Designing a minibinder for an SRPBCC domain-containing protein

An arginine stands out among the mostly hydrophobic side chains of this site on the target, an SRPBCC domain-containing protein from Croceibacterium xixiisoli. The structures and binding changes described here are computed predictions, not laboratory measurements.

Target sequence: MAPEREIVTSARIAAPPQRVWAVLSDGAAYPQWNPFITRFDGVLAPGRRVTMTLTPRTGQAMEISPQLVRVRPGRELRWRGELILPGVFDGEHYFILAPTDAGGTRLTHGERFSGMLPWLIGVERFRGDFEALNRALARRAENSEASPLPRSIP

Starting binder: MEEELSKKLKKLLKFFFSEEELKELLKKAKFYKAKGVPSEYKVNHPEAEKVLVLELPSESDPSKVNRVTIQFDKDLDLVGVLGQTVPKQ

Predicted structure:
Amino acid sequence: MAPEREIVTSARIAAPPQRVWAVLSDGAAYPQWNPFITRFDGVLAPGRRVTMTLTPRTGQAMEISPQLVRVRPGRELRWRGELILPGVFDGEHYFILAPTDAGGTRLTHGERFSGMLPWLIGVERFRGDFEALNRALARRAENSEASPLPRSIP
Amino acid sequence: MEEELSKKLKKLLKFFFSEEELKELLKKAKFYKAKGVPSEYKVNHPEAEKVLVLELPSESDPSKVNRVTIQFDKDLDLVGVLGQTVPKQ
Repeated sequence: MAPEREIVTSARIAAPPQRVWAVLSDGAAYPQWNPFITRFDGVLAPGRRVTMTLTPRTGQAMEISPQLVRVRPGRELRWRGELILPGVFDGEHYFILAPTDAGGTRLTHGERFSGMLPWLIGVERFRGDFEALNRALARRAENSEASPLPRSIP
Repeated sequence: MEEELSKKLKKLLKFFFSEEELKELLKKAKFYKAKGVPSEYKVNHPEAEKVLVLELPSESDPSKVNRVTIQFDKDLDLVGVLGQTVPKQ
């Protein structure tokens, strides 16, 4: 069994989960706000592969084609993929949204890594990228209060 | 030597490491034919023809490094990766 590493970050967002989801689920808009996932093309449905560009702060961008594992509107977006070969560098990336008593959202944003390379290289270099994404997501969701909430989404 | 790395491995290394970090990493890189690799770096893929050995910092112990043995077939496609944690040289 390959070793595992995990990054878990959290943030509080002053916008309801439906508004945060509207930002997360609009893949075409990712280049406008997301400092780490700078492209997200494809159909947002479980089982579908999408195309993403990962742009870390300290390295060069890479294109990946992960498979969506979970798409739960207003609650969870999760995907799984590999960078080279299965078992060498695999990841399961997730966003979990929960409402707060104040009408906002508690975000849990993380990735479970497996394979020989995440263990050998270490993954903590990406924590800053995850936290920058969280801040950009919060800013965009909070600033979209000037726009109507979207209608129900799939 | 660097020109012989697989395209996928080069993208992965550039994704993780800045240009400066990668230059330092590759200065210590050792390239072997699989049958000529020192015996402690056992090759576990029979199709392996070439091996690249890199040393990465150990996050848990600064007196050690993670030695990564990357195995390639005759077409320079990656076929396997092995890791060891060893004392710094």

At the start, that arginine, target R125, forms a salt bridge with binder E21, lies against binder F17 and hydrogen-bonds to the backbone of binder F16. The binder's first helix presents L12, F15 and F16 to hydrophobic target residues, while its strands meet target V88, L120 and I121. Each step mutates the running best and is compared with it.

1. F15T, in the binder's first helix, ranks far lower. The phenylalanine sits among target L54, P56, M62 and F126, whereas the threonine variant cannot be placed reliably on the target. A short, partly polar side chain probably leaves this hydrophobic pocket unfilled. The starting design remains the running best.

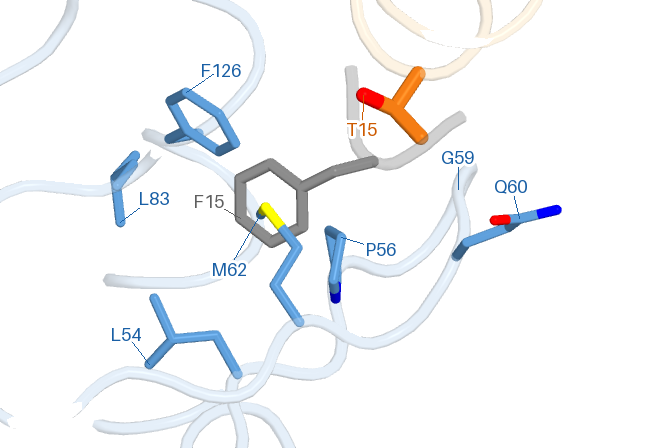
Binder mutation F15T, with the old side chain gray, the new one orange and target residues, including L54, P56, M62 and F126, blue. Each close-up shows one of several predicted models, with close polar atoms joined by dashes; the text counts only contacts that most of the models share.

2. E21S, in the second helix, leaves the ranking about the same. Serine gives up the salt bridge to target R125 and finds no steady partner, and binder F17 also loses contact with that arginine. The salt bridge seems to contribute little, as is common for charge pairs open to water. E21 stays.

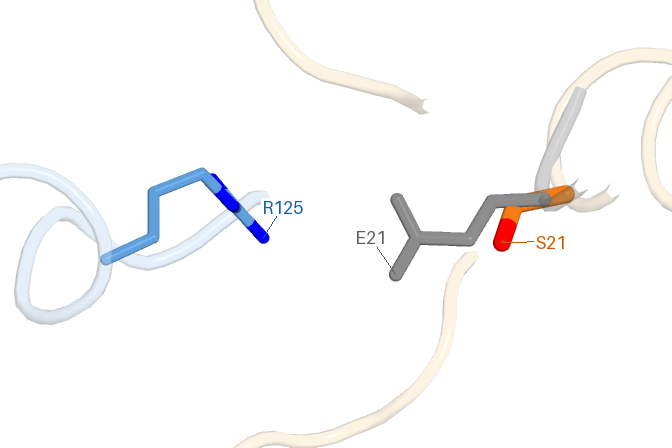
Binder mutation E21S beside target R125.

3. K8E, E19R and G83I together make a poorer predicted binder. Beforehand, binder K8 in the first helix rests on target I84, binder E19 in the second has no steady contact, and binder G83 in the fourth strand grazes target M116 and L120. The variant has no dependable pose. Isoleucine may crowd the target helix where glycine leaves room, but its effect cannot be separated from the charge reversals. None is kept.

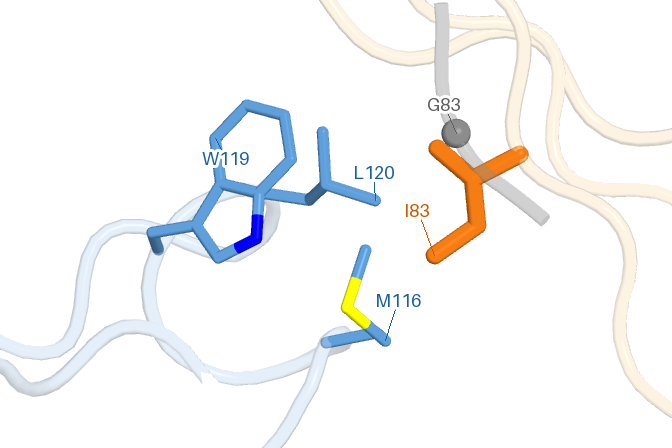
Binder mutation G83I with target M116, W119 and L120.

4. The combination of F17P, L78V and L82K is strongly disfavored by the calculation. In the running best, binder loop residue F17 lies against target R125. Binder L78, in another loop, brushes target I84, L85 and V88, and binder L82 in the fourth strand just reaches target L120. The variant's placement is uncertain. Proline removes an aromatic ring and restricts the backbone directly after binder F16, a plausible cause, although the other mutations may share the blame. All are dropped.

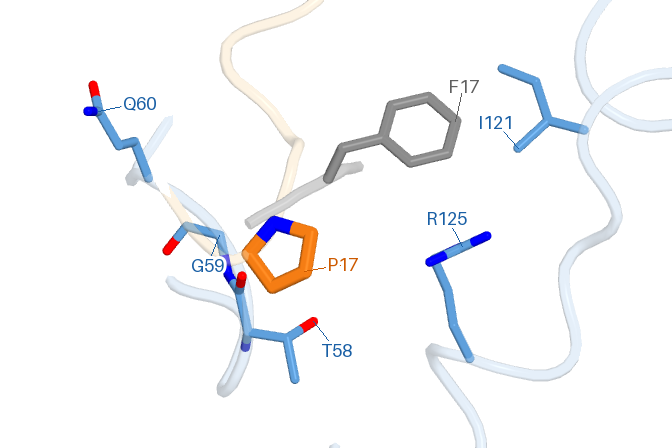
Binder mutation F17P, with the variant laid onto the earlier design's pose, near target T58, Q60, I121 and R125.

5. F15Y, L56Q and T85Y are expected to reduce affinity greatly. Binder F15 occupies the pocket by target M62 and F126, binder L56 in the second strand meets target I121, and binder T85 in the fourth lightly touches target W119. No reliable complex emerges for the variant. Adding polar groups at hydrophobic contacts could be costly, as could the bulk at position 85, but no single cause is isolated. The running best is unchanged.

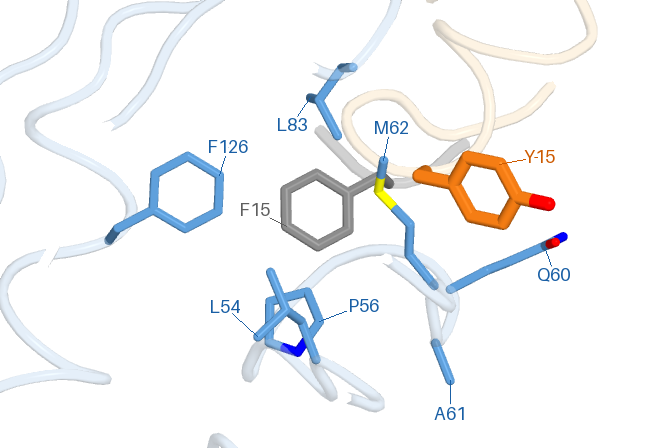
Binder mutation F15Y among target L54, P56, M62, L83 and F126.

6. With K11F in the first helix, the design ranks about level. Lysine and phenylalanine alike only skim target M62. Nearby, binder L13, K14 and F15 gain contacts with target L117, M62 and F36, respectively, while binder F16 loses target L83. The new ring apparently lies too far toward the edge to bury much surface, and it is not carried forward.

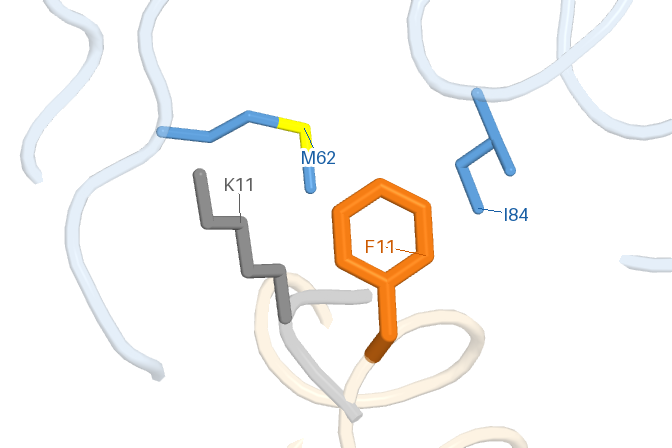
Binder mutation K11F near target M62 and I84.

7. The loop mutation E59H is neither favored nor disfavored. Glutamate lies against target G122, while histidine makes no lasting contact with the target. That contact appears to be worth little in this design. E59 stays.

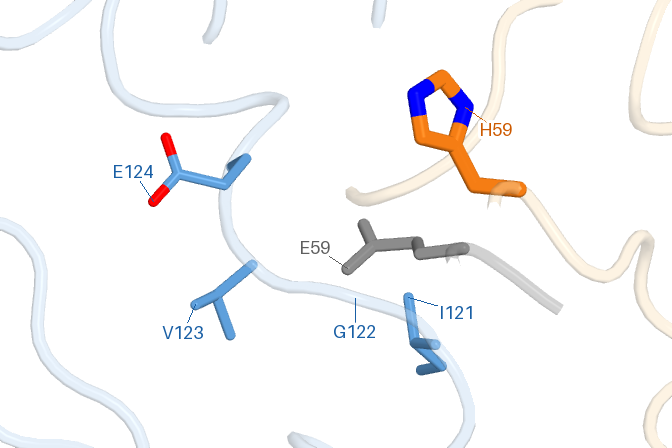
Binder mutation E59H beside target I121, G122, V123 and E124.

8. L82A, in the fourth strand, ranks higher and becomes the running best. Leucine makes only glancing contact with target L120, and alanine is similarly marginal against target M116 and L120. These contacts do not explain the gain, although a smaller side chain might let the binder's sheet settle more easily against the target helix.

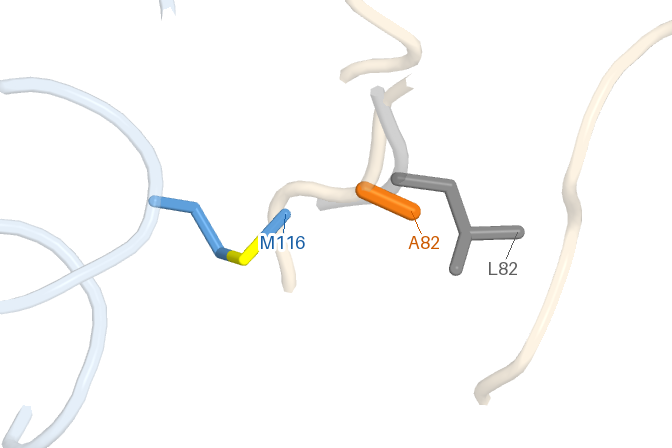
Binder mutation L82A near target M116.

9. V68A, in the third strand, gives a better predicted binder and is carried forward. Alanine keeps the contact that valine makes with target L120. Elsewhere, binder L12 picks up target M62 and L83, and the salt bridge from binder E21 to target R125 reappears. Binder F15 and F16 lose target L83, and binder S18 loses its backbone hydrogen bond with target T58. Changes this widespread suggest that trimming the side chain lets the whole binder shift its seat.

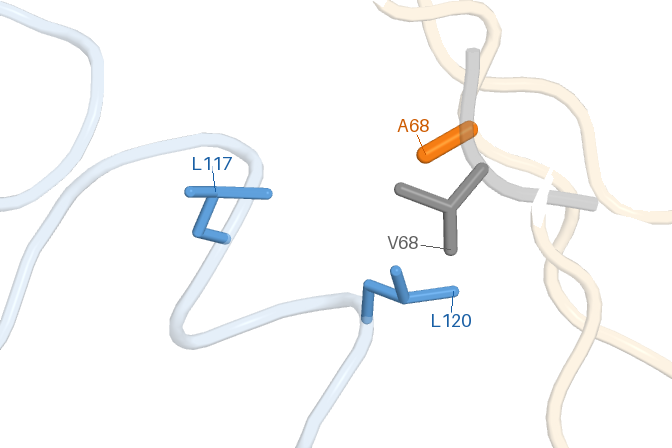
Binder mutation V68A with target L117 and L120.

10. L54F, in the binder's second strand, ranks lower. The leucine rests against target L120, but the phenylalanine has no steady target contact, and neighboring binder L56 also loses L120. Binder L12 gives up target M62 and L83. New contacts from binder F16, N66 and L78 apparently do not compensate. The rigid ring probably fits this part of the sheet less well than leucine, which is retained.

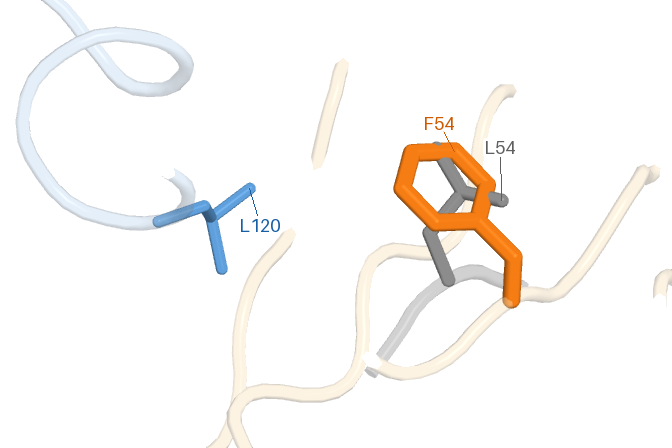
Binder mutation L54F near target L120.

11. F15K, G80D and G83F together yield a far poorer predicted binder. In the running best, binder F15 is surrounded by target F36, L54, P56, M62 and F126. In the binder's fourth strand, G80 has no steady contact and G83 skims target M116 and W119. The variant cannot be positioned with confidence. Burying a lysine charge in the hydrophobic pocket is a likely penalty, though replacing either glycine could also disturb the sheet or its fit. The set is discarded.

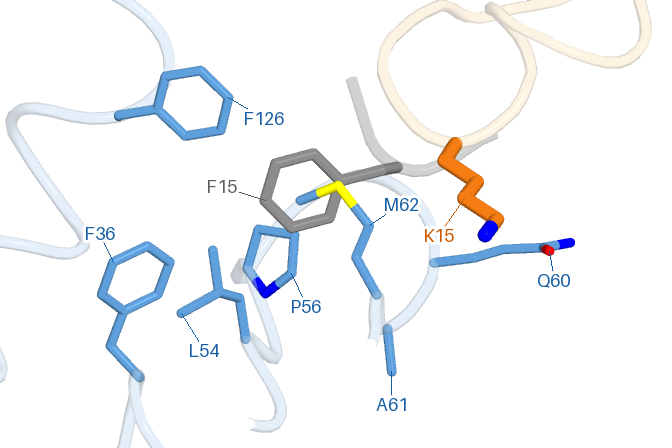
Binder mutation F15K among target F36, L54, P56, M62 and F126.

12. The calculation favors S6K, K14Q and Q84K, and all three enter the running best. In the first helix, position 6 still has no steady target contact, and Q14 preserves the lysine's packing and backbone-to-backbone hydrogen bond with target Q60. Binder position 84 remains at the fringe of target W119. The differences lie elsewhere: binder E59 gains hydrogen bonds to the backbone of target V123 and E124, and binder T85 gains one to target W119, while binder L12 and L54 lose some packing. The new hydrogen bonds may account for the gain, but no one mutation can be credited.

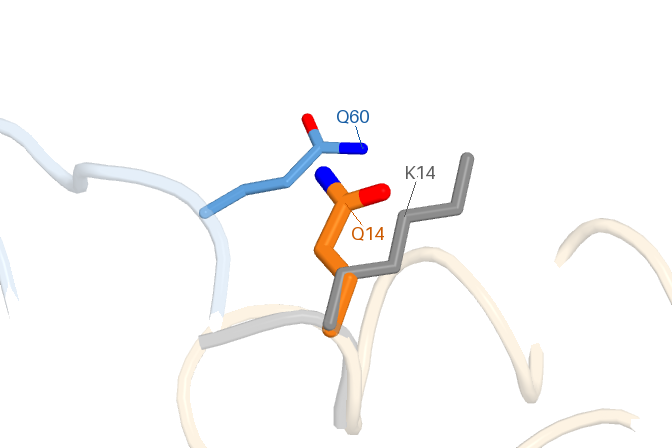
Binder mutation K14Q beside target Q60.

13. L12R, F16Y and S18T are expected to reduce affinity. Binder L12 contacts target I84 and L117, whereas arginine only brushes I84. At binder position 16, tyrosine loses target F89, keeps I121 and F126, and hydrogen-bonds to the target backbone from G122 to R125. Binder loop position 18 stays peripheral, and binder F15 loses target L54 and P56 while gaining F89. The added hydrogen bonds seem not to repay the disturbed hydrophobic packing, though the individual effects are unresolved. None is kept.

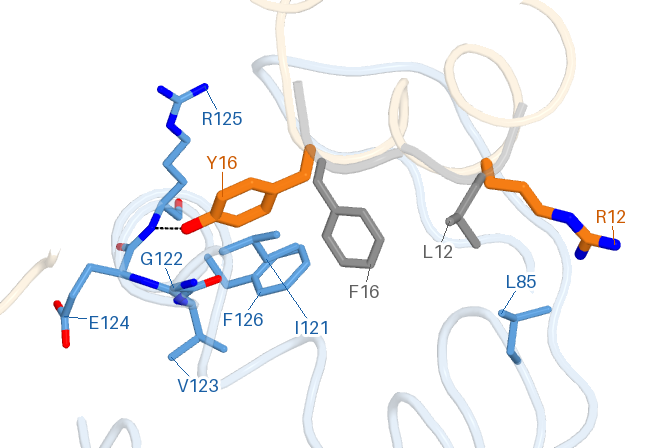
Binder mutations F16Y and L12R with target L85 and the stretch from I121 to F126.

14. S60D, in a binder loop, is expected to enhance affinity and joins the running best. Serine has no regular partner on the target, while aspartate forms a salt bridge with R5 on a target strand. Since this is the only mutation, the new charge pair is the likely reason for the gain.

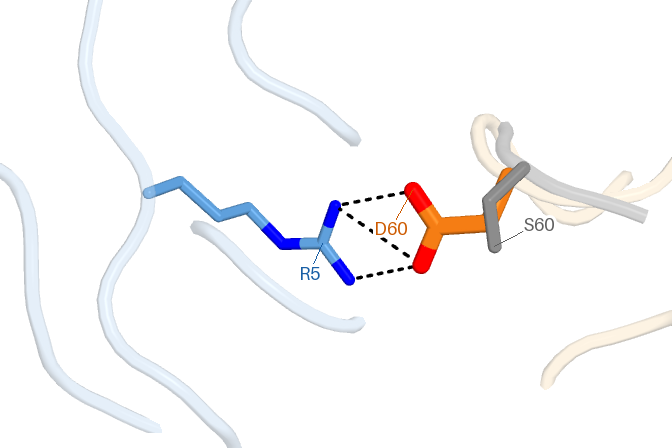
Binder mutation S60D beside target R5.

15. With F31Y, D77E and V81I, the design ranks higher, and all three are carried forward. Binder positions 31, in the first strand, and 77, in a loop, have no steady target contact before or after. In the fourth strand, I81 meets target M116 and L117 just as valine does. Binder L13 and F16 take over from L12 against target L117, and binder N66 gains a hydrogen bond to the backbone of target L120. Isoleucine may cover the hydrophobic patch more fully, but it is not tested alone.

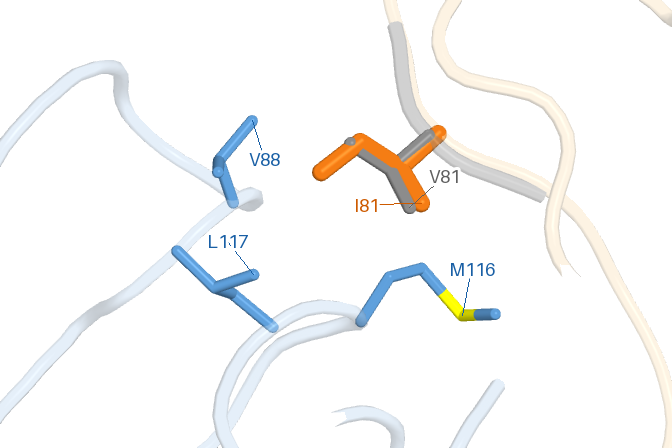
Binder mutation V81I with target V88, M116 and L117.

16. N66I, in the third strand, is heavily disfavored by the calculation. Asparagine lies against target W119 and L120 and hydrogen-bonds to their backbone. Isoleucine keeps the packing, but its side chain cannot make those bonds. Binder L13, F15 and L56 also lose target L117, F36 and I121, respectively, although binder L12 regains L117. The amide probably satisfies exposed backbone groups on the target helix and helps hold the binder in register. N66 stays.

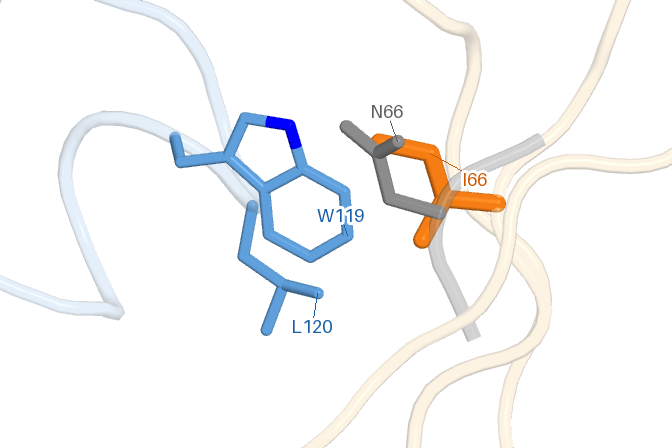
Binder mutation N66I beside target W119 and L120.

The overall best is the design from step 15, which carries S6K, K14Q, F31Y, S60D, V68A, D77E, V81I, L82A and Q84K. It ranks far higher than the start, and its interface is predicted with confidence.

Final binder: MEEELKKKLKKLLQFFFSEEELKELLKKAKYYKAKGVPSEYKVNHPEAEKVLVLELPSEDDPSKVNRATIQFDKDLELVGIAGKTVPKQ

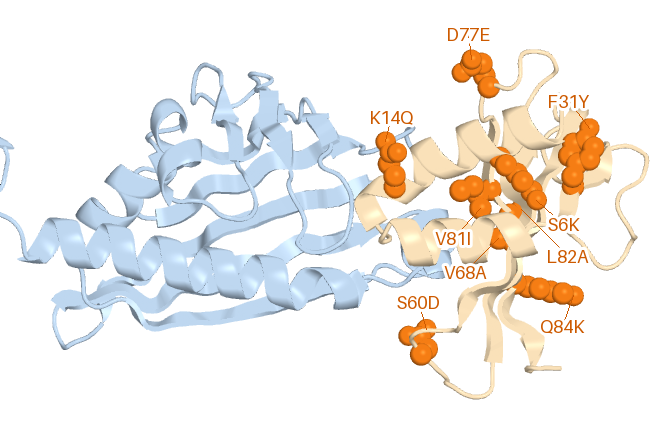
The whole final complex, with the target pale blue, the binder pale orange and the side chains that differ from the start as orange spheres.

Against this target, the predictions favor a hydrophobic center built on binder F15 and F16. F15 fills the pocket of target F36, L54, P56, M62, L83 and F126, while F16 reaches target F89, L117, I121 and R125. Binder L12, L13, F17, L56, L78 and I81 extend that surface. On the sheet near target L120, alanine is preferred to the larger starting residues at binder positions 68 and 82, and leucine to phenylalanine at binder position 54.

The clearest polar preferences are for asparagine at binder position 66, bonding to the backbone of target W119 and L120, and aspartate at binder position 60, pairing with target R5. Binder Q14, E59 and T85 add hydrogen bonds whose individual value is less certain.

The predictions argue against a hydrophobic substitute for binder N66 and against replacing F15: threonine alone ranks far lower, as do combinations containing tyrosine or lysine there. Bulk at binder position 83, proline at 17 and more polar residues at 12, 16 or 56 also appear in disfavored designs, though only alongside other mutations.